# Mutating a minibinder against an Rrf2 family transcriptional regulator

The surface this binder covers is mostly helical. One target helix presents a strip of leucine, valine and aromatic side chains, flanked by the target's N-terminus, with its charged neighbours, and by a short helix that runs out into a loop. The target is a bacterial Rrf2 family transcriptional regulator, and the binder is a helical protein of 87 residues. All structures and binding changes described here are a computational model's predictions, not experimental observations.

Target sequence: MLSNTAEYALRAMVFLSQAMPGKVMTGRDLAAASGVPAKYLSKILLDLNRAGMVTAIRGQGGGYSLAREANDIRLIEVVEIFDRPRAHPRCLLSFEKDCSDDAGCSAHDRWKLVRSVYLDFLDSTSLADIADTAPSGGTVLNAQPSSARRSTPGRRQGR

Starting binder: MPGLIAQMVKVFRRIKDPERREAMALLIALFIFRELKRGFSLDDLEEFEKKLREKFPDDSELVDKVVKAGIEMYLREFLESEEEEEQ

Predicted starting complex, target first:
């Protein structure tokens, strides 16, 4: 369904969308704020930049920001970068992944419907839509830069 | 992602086709189960249920299905872990 990488990308972009206009977040601050592991986030941000979803600003005071308004970014544009549905049109069933094992066309048809609903949802939903309904936990723009890892609330390994 | 699930519920309300409504309900349940596998606690699920019922009082059947599926998936994982320990 949604890969871990695509979810990390969406989470990172939601945090970028909540930053103050005209401000950027460093990759380190974004990793701390979003909880995405920093080494994965570097690759994710590179792929997002190459796809035109984020802008990388180099130099002192640089970082990342959305390349377009959050309301103009559809979730499908982000998810397709990482989930590659065309490369594996039958990853759901790969090799008929046991179309014979599945025992029935009804199971296959139901999966097609769930996939269709999922893709329609991604296509009709903007980044702003999911940012508006999430707790806006962070004006992370001025995330106390020199103490960024210090300002990470709650390591909740138990919870 | 709580915002993702909340948006899916809003979309569910606009779906008229019964089969597509059931498909969206299953999709929502799958995403909740994904959160449970990431250390999502039952207390978080109760909070989501409470919020969902407050925001969408006319969608109680959906909320029931989503919460039930999430709880069953969580309990299944927990029970399987205990069986492996018991051997």
């Amino acid at each position: 369904m949604l890969s871990n990488t695509a979810e990390y990308a969406l989470r990172a972009m939601v945090f970028l969308s909540q930053a103050m206009p005209g401000k950027v977040m460093t990759g380190r601050d974004l990793a701390a704020a979003s909880g995405v592991p920093a080494k994965y986030l570097s690759k994710i941000l590179l792929d997002l930049n190459r796809a035109g979803m984020v802008t990388a600003i180099r130099g002192q005071g640089g970082g990342y920001s959305l390349a377009r308004e959050a309301n103009d970014i559809r979730l499908i544009e982000v998810v397709e970068i990482f989930d590659r549905p065309r490369a594996h049109p039958r990853c759901l069933l790969s090799f008929e992944k046991d179309c014979s094992d599945d025992a029935g066309c009804s199971a296959h048809d139901r999966w097609k419907l769930v996939r269709s609903v999922y893709l329609d949802f991604l296509d009709s939903t903007s980044l702003a839509d999911i940012a508006d309904t999430a707790p806006s936990g962070g004006t992370v723009l001025n995330a106390q830069p020199s103490s960024a890892r210090r300002s990470t609330p709650g390591r909740r390994q138990g919870r | 992602m709580p915002g993702l699930i909340a948006q899916m519920v809003k979309v569910f309300r606009r779906i008229k086709d019964p089969e597509r409504r059931e498909a969206m309900a299953l999709l929502i349940a799958l995403f909740i189960f994904r959160e449970l596998k990431r250390g999502f606690s039952l207390d978080d699920l109760e909070e989501f249920e409470k919020k969902l019922r407050e925001k969408f009082p006319d969608d109680s059947e959906l909320v029931d299905k989503v919460v039930k599926a999430g709880i069953e998936m969580y309990l299944r994982e927990f029970l399987e872990s205990e069986e492996e320990e018991e051997q």

At the outset, binder helix 1 gathers around target Phe121, while helix 2 runs past target Val117, Val114 and Tyr118 toward the N-terminus. Each mutant is built on, and compared with, the best design so far, which I call the parent sequence.

## Phenylalanine in place of Pro2, glutamine in place of Ala23, aspartate in place of Leu27

In this mutant, the binder's predicted hold on the target is far weaker, and the parent sequence stays. In the parent, Pro2 has no consistent partner, but Ala23 fits against target Leu113, Val114 and Val117, and Leu27 against target Met1, Val114 and Tyr118. The mutant cannot be placed reliably on the target, so its contacts are unknown. Glutamine probably crowds the alanine's site, and aspartate would be costly to bury among nonpolar groups, but their effects cannot be separated here.

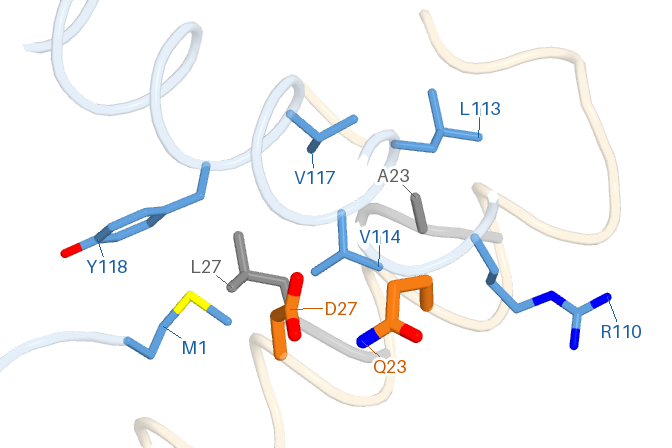
Aspartate in place of Leu27 and glutamine in place of Ala23, laid onto the parent's pose, with old side chains gray, new ones orange, and target residues including Met1, Val114, Val117 and Tyr118 blue. Only one of the repeated predictions is pictured each time, with dashes for its possible hydrogen bonds; the description keeps to bonds found in a majority of the models.

## Isoleucine in place of Leu26

This mutant is predicted to bind about as tightly as the parent sequence, which is retained. Leu26, on helix 2, rests against target Val114. Isoleucine keeps that contact and also meets target Arg110 as the binder shifts, so moving the side chain's branch point seems tolerable but brings no clear benefit.

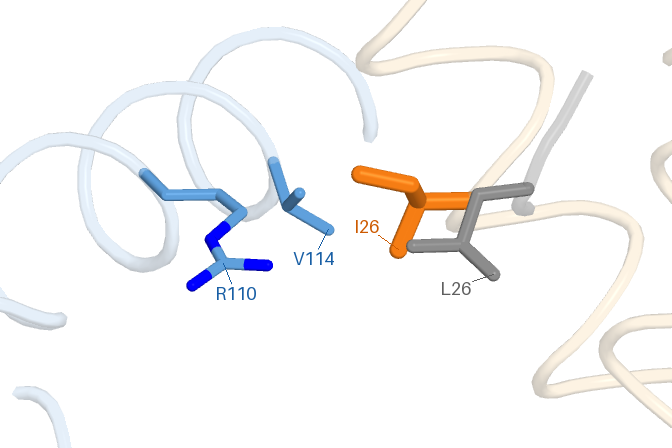
Isoleucine in place of Leu26, with target Arg110 and Val114.

## Isoleucine in place of Met8

Carrying this mutation, the modelled complex appears less stable, so the parent sequence stands. Either side chain reaches from helix 1 to target Phe121, but in the mutant, binder Met24 loses its contact with that ring. A stiff, β-branched residue may disturb the way its neighbours close around the phenylalanine.

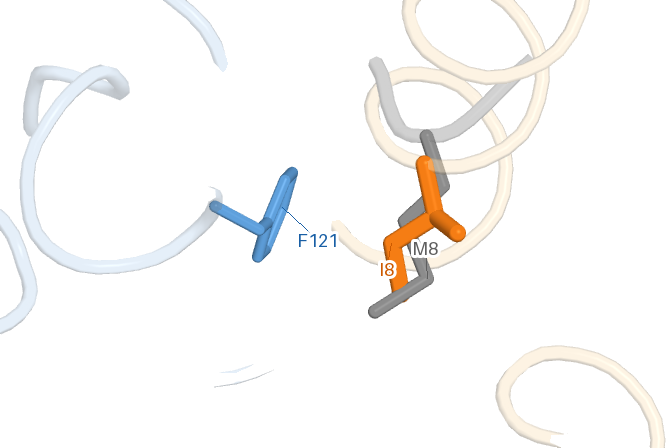
Isoleucine in place of Met8, with target Phe121.

## Methionine in place of Leu26

Where this mutation is made, predicted affinity climbs, and the mutant becomes the parent sequence. Methionine keeps the leucine's contact with target Val114 and extends to target Trp111. Elsewhere, binder Phe48 comes against target Pro135. Since isoleucine gives no gain here, the advantage plausibly lies in the reach and flexibility of an unbranched chain.

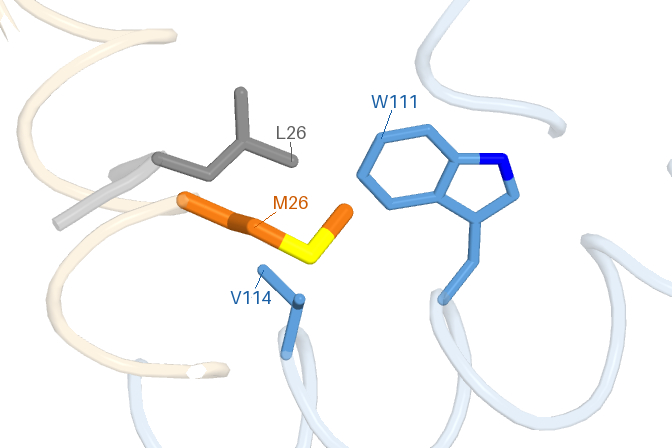
Methionine in place of Leu26, with target Trp111 and Val114.

## Arginine in place of Glu72

Under this charge reversal, computed affinity moves downward, and Glu72 stays. Neither residue makes a lasting target contact from this site on helix 4, yet binder Ala6 parts from target Thr133, and binder Phe48 from target Pro135. The effect is presumably indirect, and the contacts do not show how it travels.

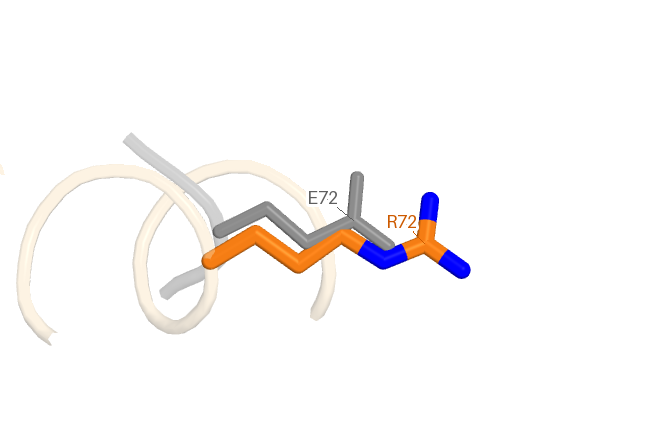
Arginine in place of Glu72, with no target residue near enough to draw.

## Tyrosine in place of Arg20

In the tyrosine mutant, the predicted hold on the target is weaker, so the parent sequence is kept. Arg20, on helix 2, lies against target Val117 and forms a salt bridge with target Asp120. Tyrosine retains both partners but offers the aspartate a hydrogen bond without a matching charge. The binder also moves, bringing its Met26 to target Arg110 and taking its Phe48 off target Pro135. The lost charge pair is a likely cause, though the movement may contribute.

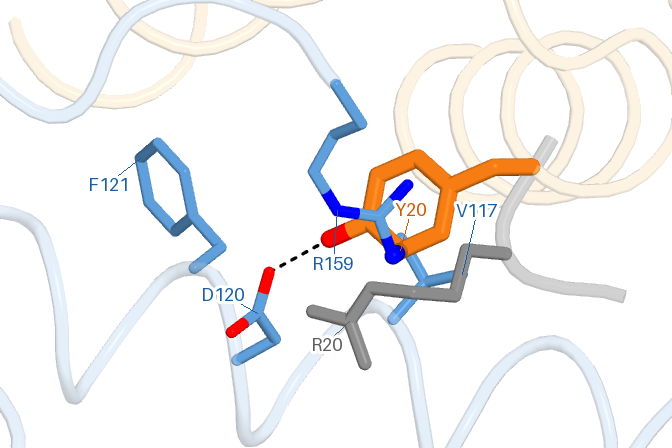
Tyrosine in place of Arg20, with the old binder laid onto the new pose near target Val117, Asp120 and Phe121.

## Glutamine in place of Arg34, methionine in place of Phe40, arginine in place of Lys51

This mutant is predicted to bind more tightly than the parent sequence, and all three mutations go forward. On helix 2, Gln34 preserves the arginine's hydrogen bond to the backbone of target Leu2, trades packing against Leu2 for target Met1, and gives up a salt bridge to target Glu7. On helix 3, Arg51 touches target Pro135 as lysine does and adds a hydrogen bond to the backbone of target Ser136. Loop position 40 has no regular partner before or after.

Nearby, binder Arg38 gains a hydrogen bond to the backbone of target Leu2 and now leans on Glu7 without a salt bridge, while binder Met1 loses its backbone hydrogen bond to that glutamate. New bonds to the target's backbone may outweigh these losses, but no single mutation can take the credit.

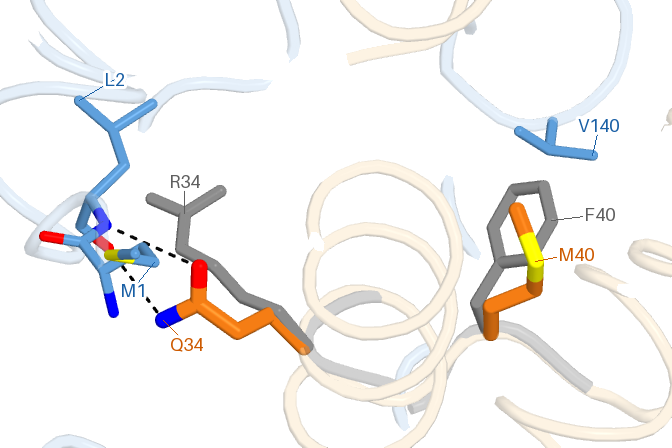
Glutamine in place of Arg34 and methionine in place of Phe40, with the old binder laid onto the new pose and target Met1, Leu2 and Val140 drawn.

## Alanine in place of Pro2, tyrosine in place of Phe31, leucine in place of Met40

With these mutations, the modelled complex appears less stable than the parent's, and none is kept. Phe31, on helix 2, sits among target Met1, Leu2 and Tyr118. Tyrosine retains only Leu2 of these and instead contacts and hydrogen-bonds to target Glu7. The binder shifts, and its own Met1 leaves target Glu7, Leu10 and Arg11. Ala2 settles against target Pro135, which proline only grazes, and position 40 remains unengaged. I suspect the hydroxyl draws the ring out of its nonpolar site, although that mutation is not tested alone.

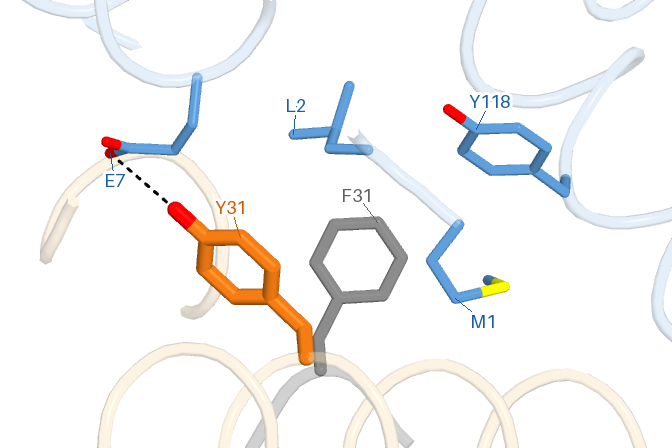
Tyrosine in place of Phe31, with target Met1, Leu2, Glu7 and Tyr118.

## Glutamine in place of Met8

Where glutamine is introduced, predicted affinity is essentially preserved, and the parent sequence keeps Met8. Both residues lie against target Phe121. Glutamine is polar but, like methionine, long and flexible. Given the loss with isoleucine, shape seems to matter more here than hydrophobicity.

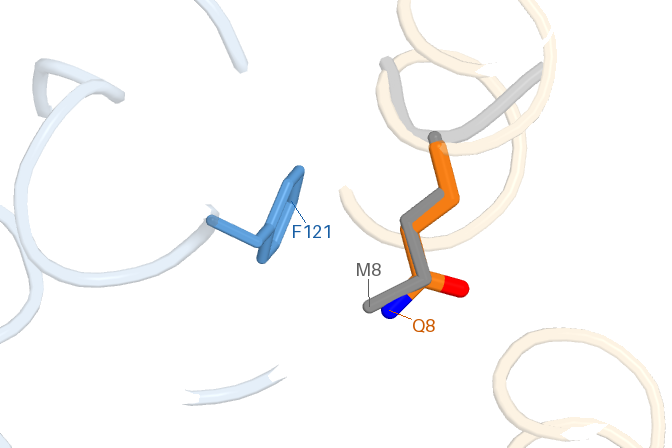
Glutamine in place of Met8, with target Phe121.

## Glutamate in place of Asp44

Under this mutation, computed affinity hardly moves, and Asp44 remains. This helix 3 position has no persistent target contact in either form, so an extra methylene with the same charge probably has little to alter.

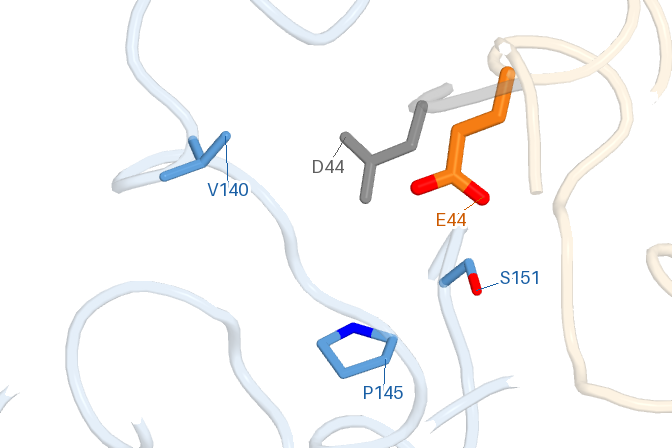
Glutamate in place of Asp44, with target Val140, Pro145 and Ser151.

## Arginine in place of Lys55

In this mutant, the expected hold on the target is about the same, and the parent sequence stands. Lys55, on helix 3, touches target Thr133. Arginine does too, and adds a hydrogen bond to its backbone. That bond may do little more than replace one to water.

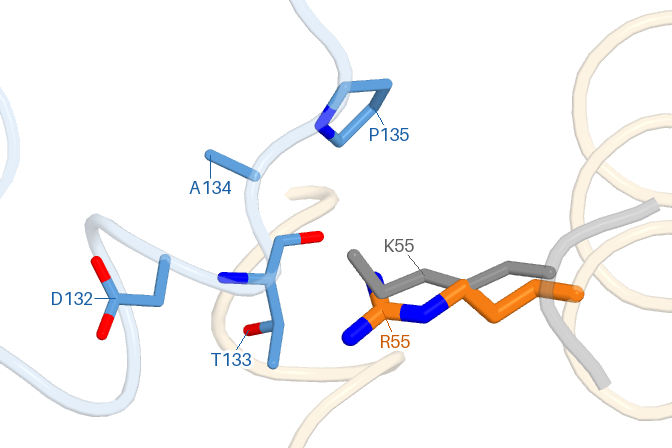
Arginine in place of Lys55, with target Asp132, Thr133, Ala134 and Pro135.

## Lysine in place of Leu75

The lysine mutant is predicted to bind about as tightly as the parent sequence and is not adopted. Neither side chain engages the target steadily from helix 4, which probably explains why a charge is tolerated here.

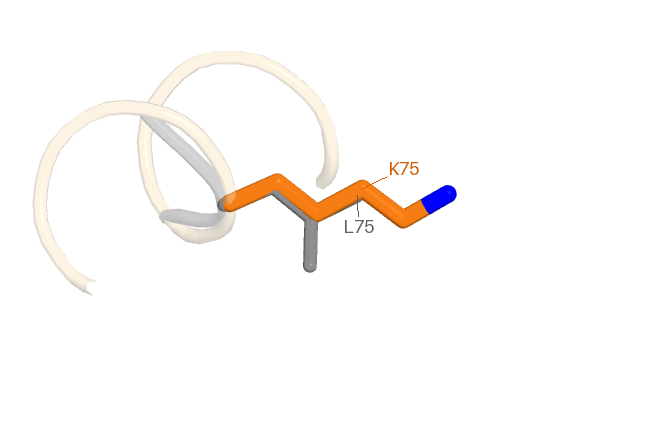
Lysine in place of Leu75, with the old binder laid onto the new pose and no target residue near enough to draw.

## Serine in place of Gly3, leucine in place of Met26, lysine in place of Arg51

Carrying these mutations, the modelled complex appears about as stable as before, so the parent sequence is unchanged. Ser3, on helix 1, keeps the glycine's backbone hydrogen bond to target Thr133 and adds packing against Thr133 and Ala134. Leu26 touches target Val114, as does Met26, which in this parent no longer reaches target Trp111. Lys51 loses the arginine's contacts with target Pro135 and Ser136. Two adopted mutations are thus reversed without clear cost: serine may compensate, or they may matter little in this background.

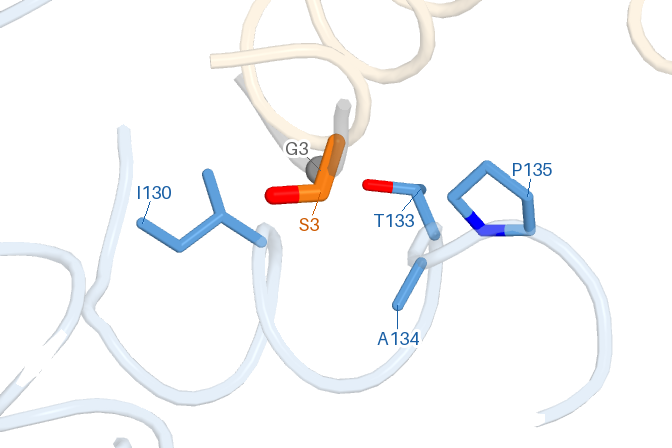
Serine in place of Gly3, with target Ile130, Thr133, Ala134 and Pro135.

## Asparagine in place of Leu42, alanine in place of Asp43, aspartate in place of Glu49

Where these mutations are made, predicted affinity falls steeply, and all are discarded. None of these helix 3 positions has a stable target contact before or after, and the loss of binder Gln34's contact with target Met1 hardly explains so large a drop. Asparagine and aspartate generally favor helices less than leucine and glutamate do, so the binder's own fold may suffer.

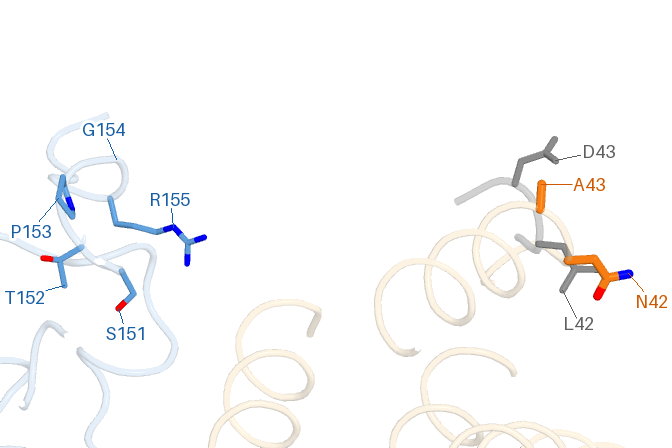
Asparagine in place of Leu42 and alanine in place of Asp43, with target Ser151 through Arg155.

## Alanine in place of Pro2, isoleucine in place of Leu36, lysine in place of Arg51

Under this combination, computed affinity moves downward, and the parent sequence stays. Ala2 again makes fuller contact with target Pro135 than proline does, while position 36, on helix 2, has no regular partner either way. Lys51 touches target Ser136 but lacks the arginine's hydrogen bond and its Pro135 contact. Binder Met1 also leaves target Leu10 and Arg11. Both Ala2 mutants show that loss, hinting that proline helps position the binder's N-terminus, though neither isolates it.

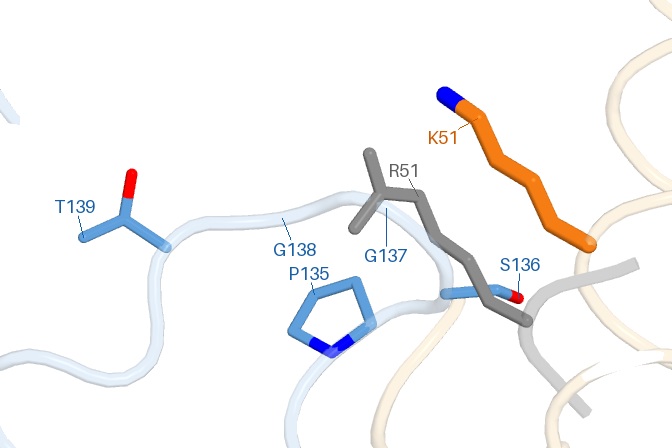
Lysine in place of Arg51, with target Pro135, Ser136 and Gly137.

## Isoleucine in place of Leu30

In this mutant, the predicted hold on the target is essentially unchanged, and Leu30 is kept. From helix 2, leucine touches target Leu92, whereas isoleucine meets target Met1, Phe95 and Trp111. One nonpolar arrangement seems about as good as the other.

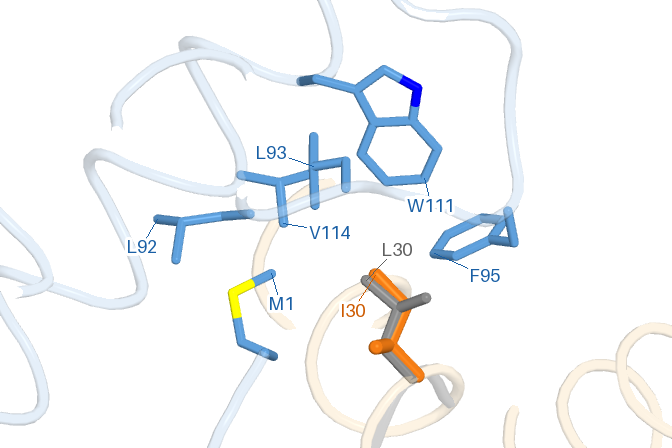
Isoleucine in place of Leu30, with target Met1, Leu92, Phe95 and Trp111.

## The resulting binder: Met26, Gln34, Met40 and Arg51

The best design has methionine in place of Leu26, glutamine in place of Arg34, methionine in place of Phe40 and arginine in place of Lys51. It is predicted to bind far better than the starting binder, and its interface is modelled with confidence.

Final binder: MPGLIAQMVKVFRRIKDPERREAMAMLIALFIFQELKRGMSLDDLEEFEKRLREKFPDDSELVDKVVKAGIEMYLREFLESEEEEEQ

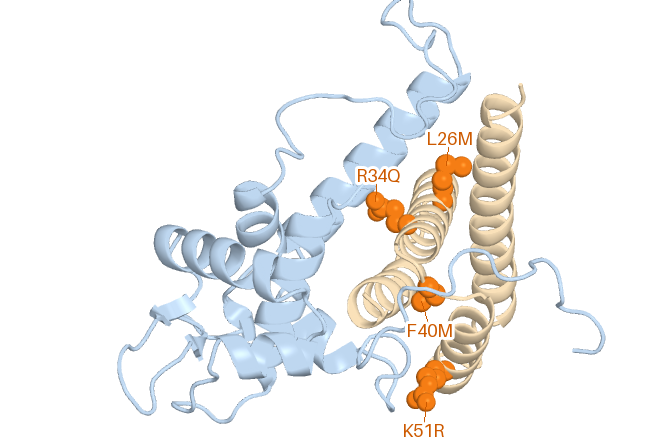
The whole final complex, with the target pale blue, the binder pale orange, and side chains that differ from the start as orange spheres.

Against this target, the predictions favor a nonpolar centre. Binder Leu4, Gln7, Met8, Val11 and Met24 surround target Phe121, and position 8 does better with a long, flexible side chain than with isoleucine. Along helix 2, the favored design keeps a small residue at 23, hydrophobic ones at 27 and 30, and phenylalanine at 31. Methionine at 26 is the only mutation to improve predicted binding on its own.

At the edges, the predictions favor arginine at binder position 20, opposite target Asp120, and hydrogen bonds to the target's backbone: binder Gln34 and Arg38 at its N-terminus, and binder Arg51 at its Ser136. The support for Gln34 and Arg51 comes only from combined mutations.

The predictions argue against tyrosine at 20 and, less certainly because those mutations come in groups, against polar substitutions at 23, 27 and 31 or replacing Pro2. Positions away from the interface also need care, since reversing the charge at 72 lowers predicted binding, and changing 42, 43 and 49 together lowers it greatly.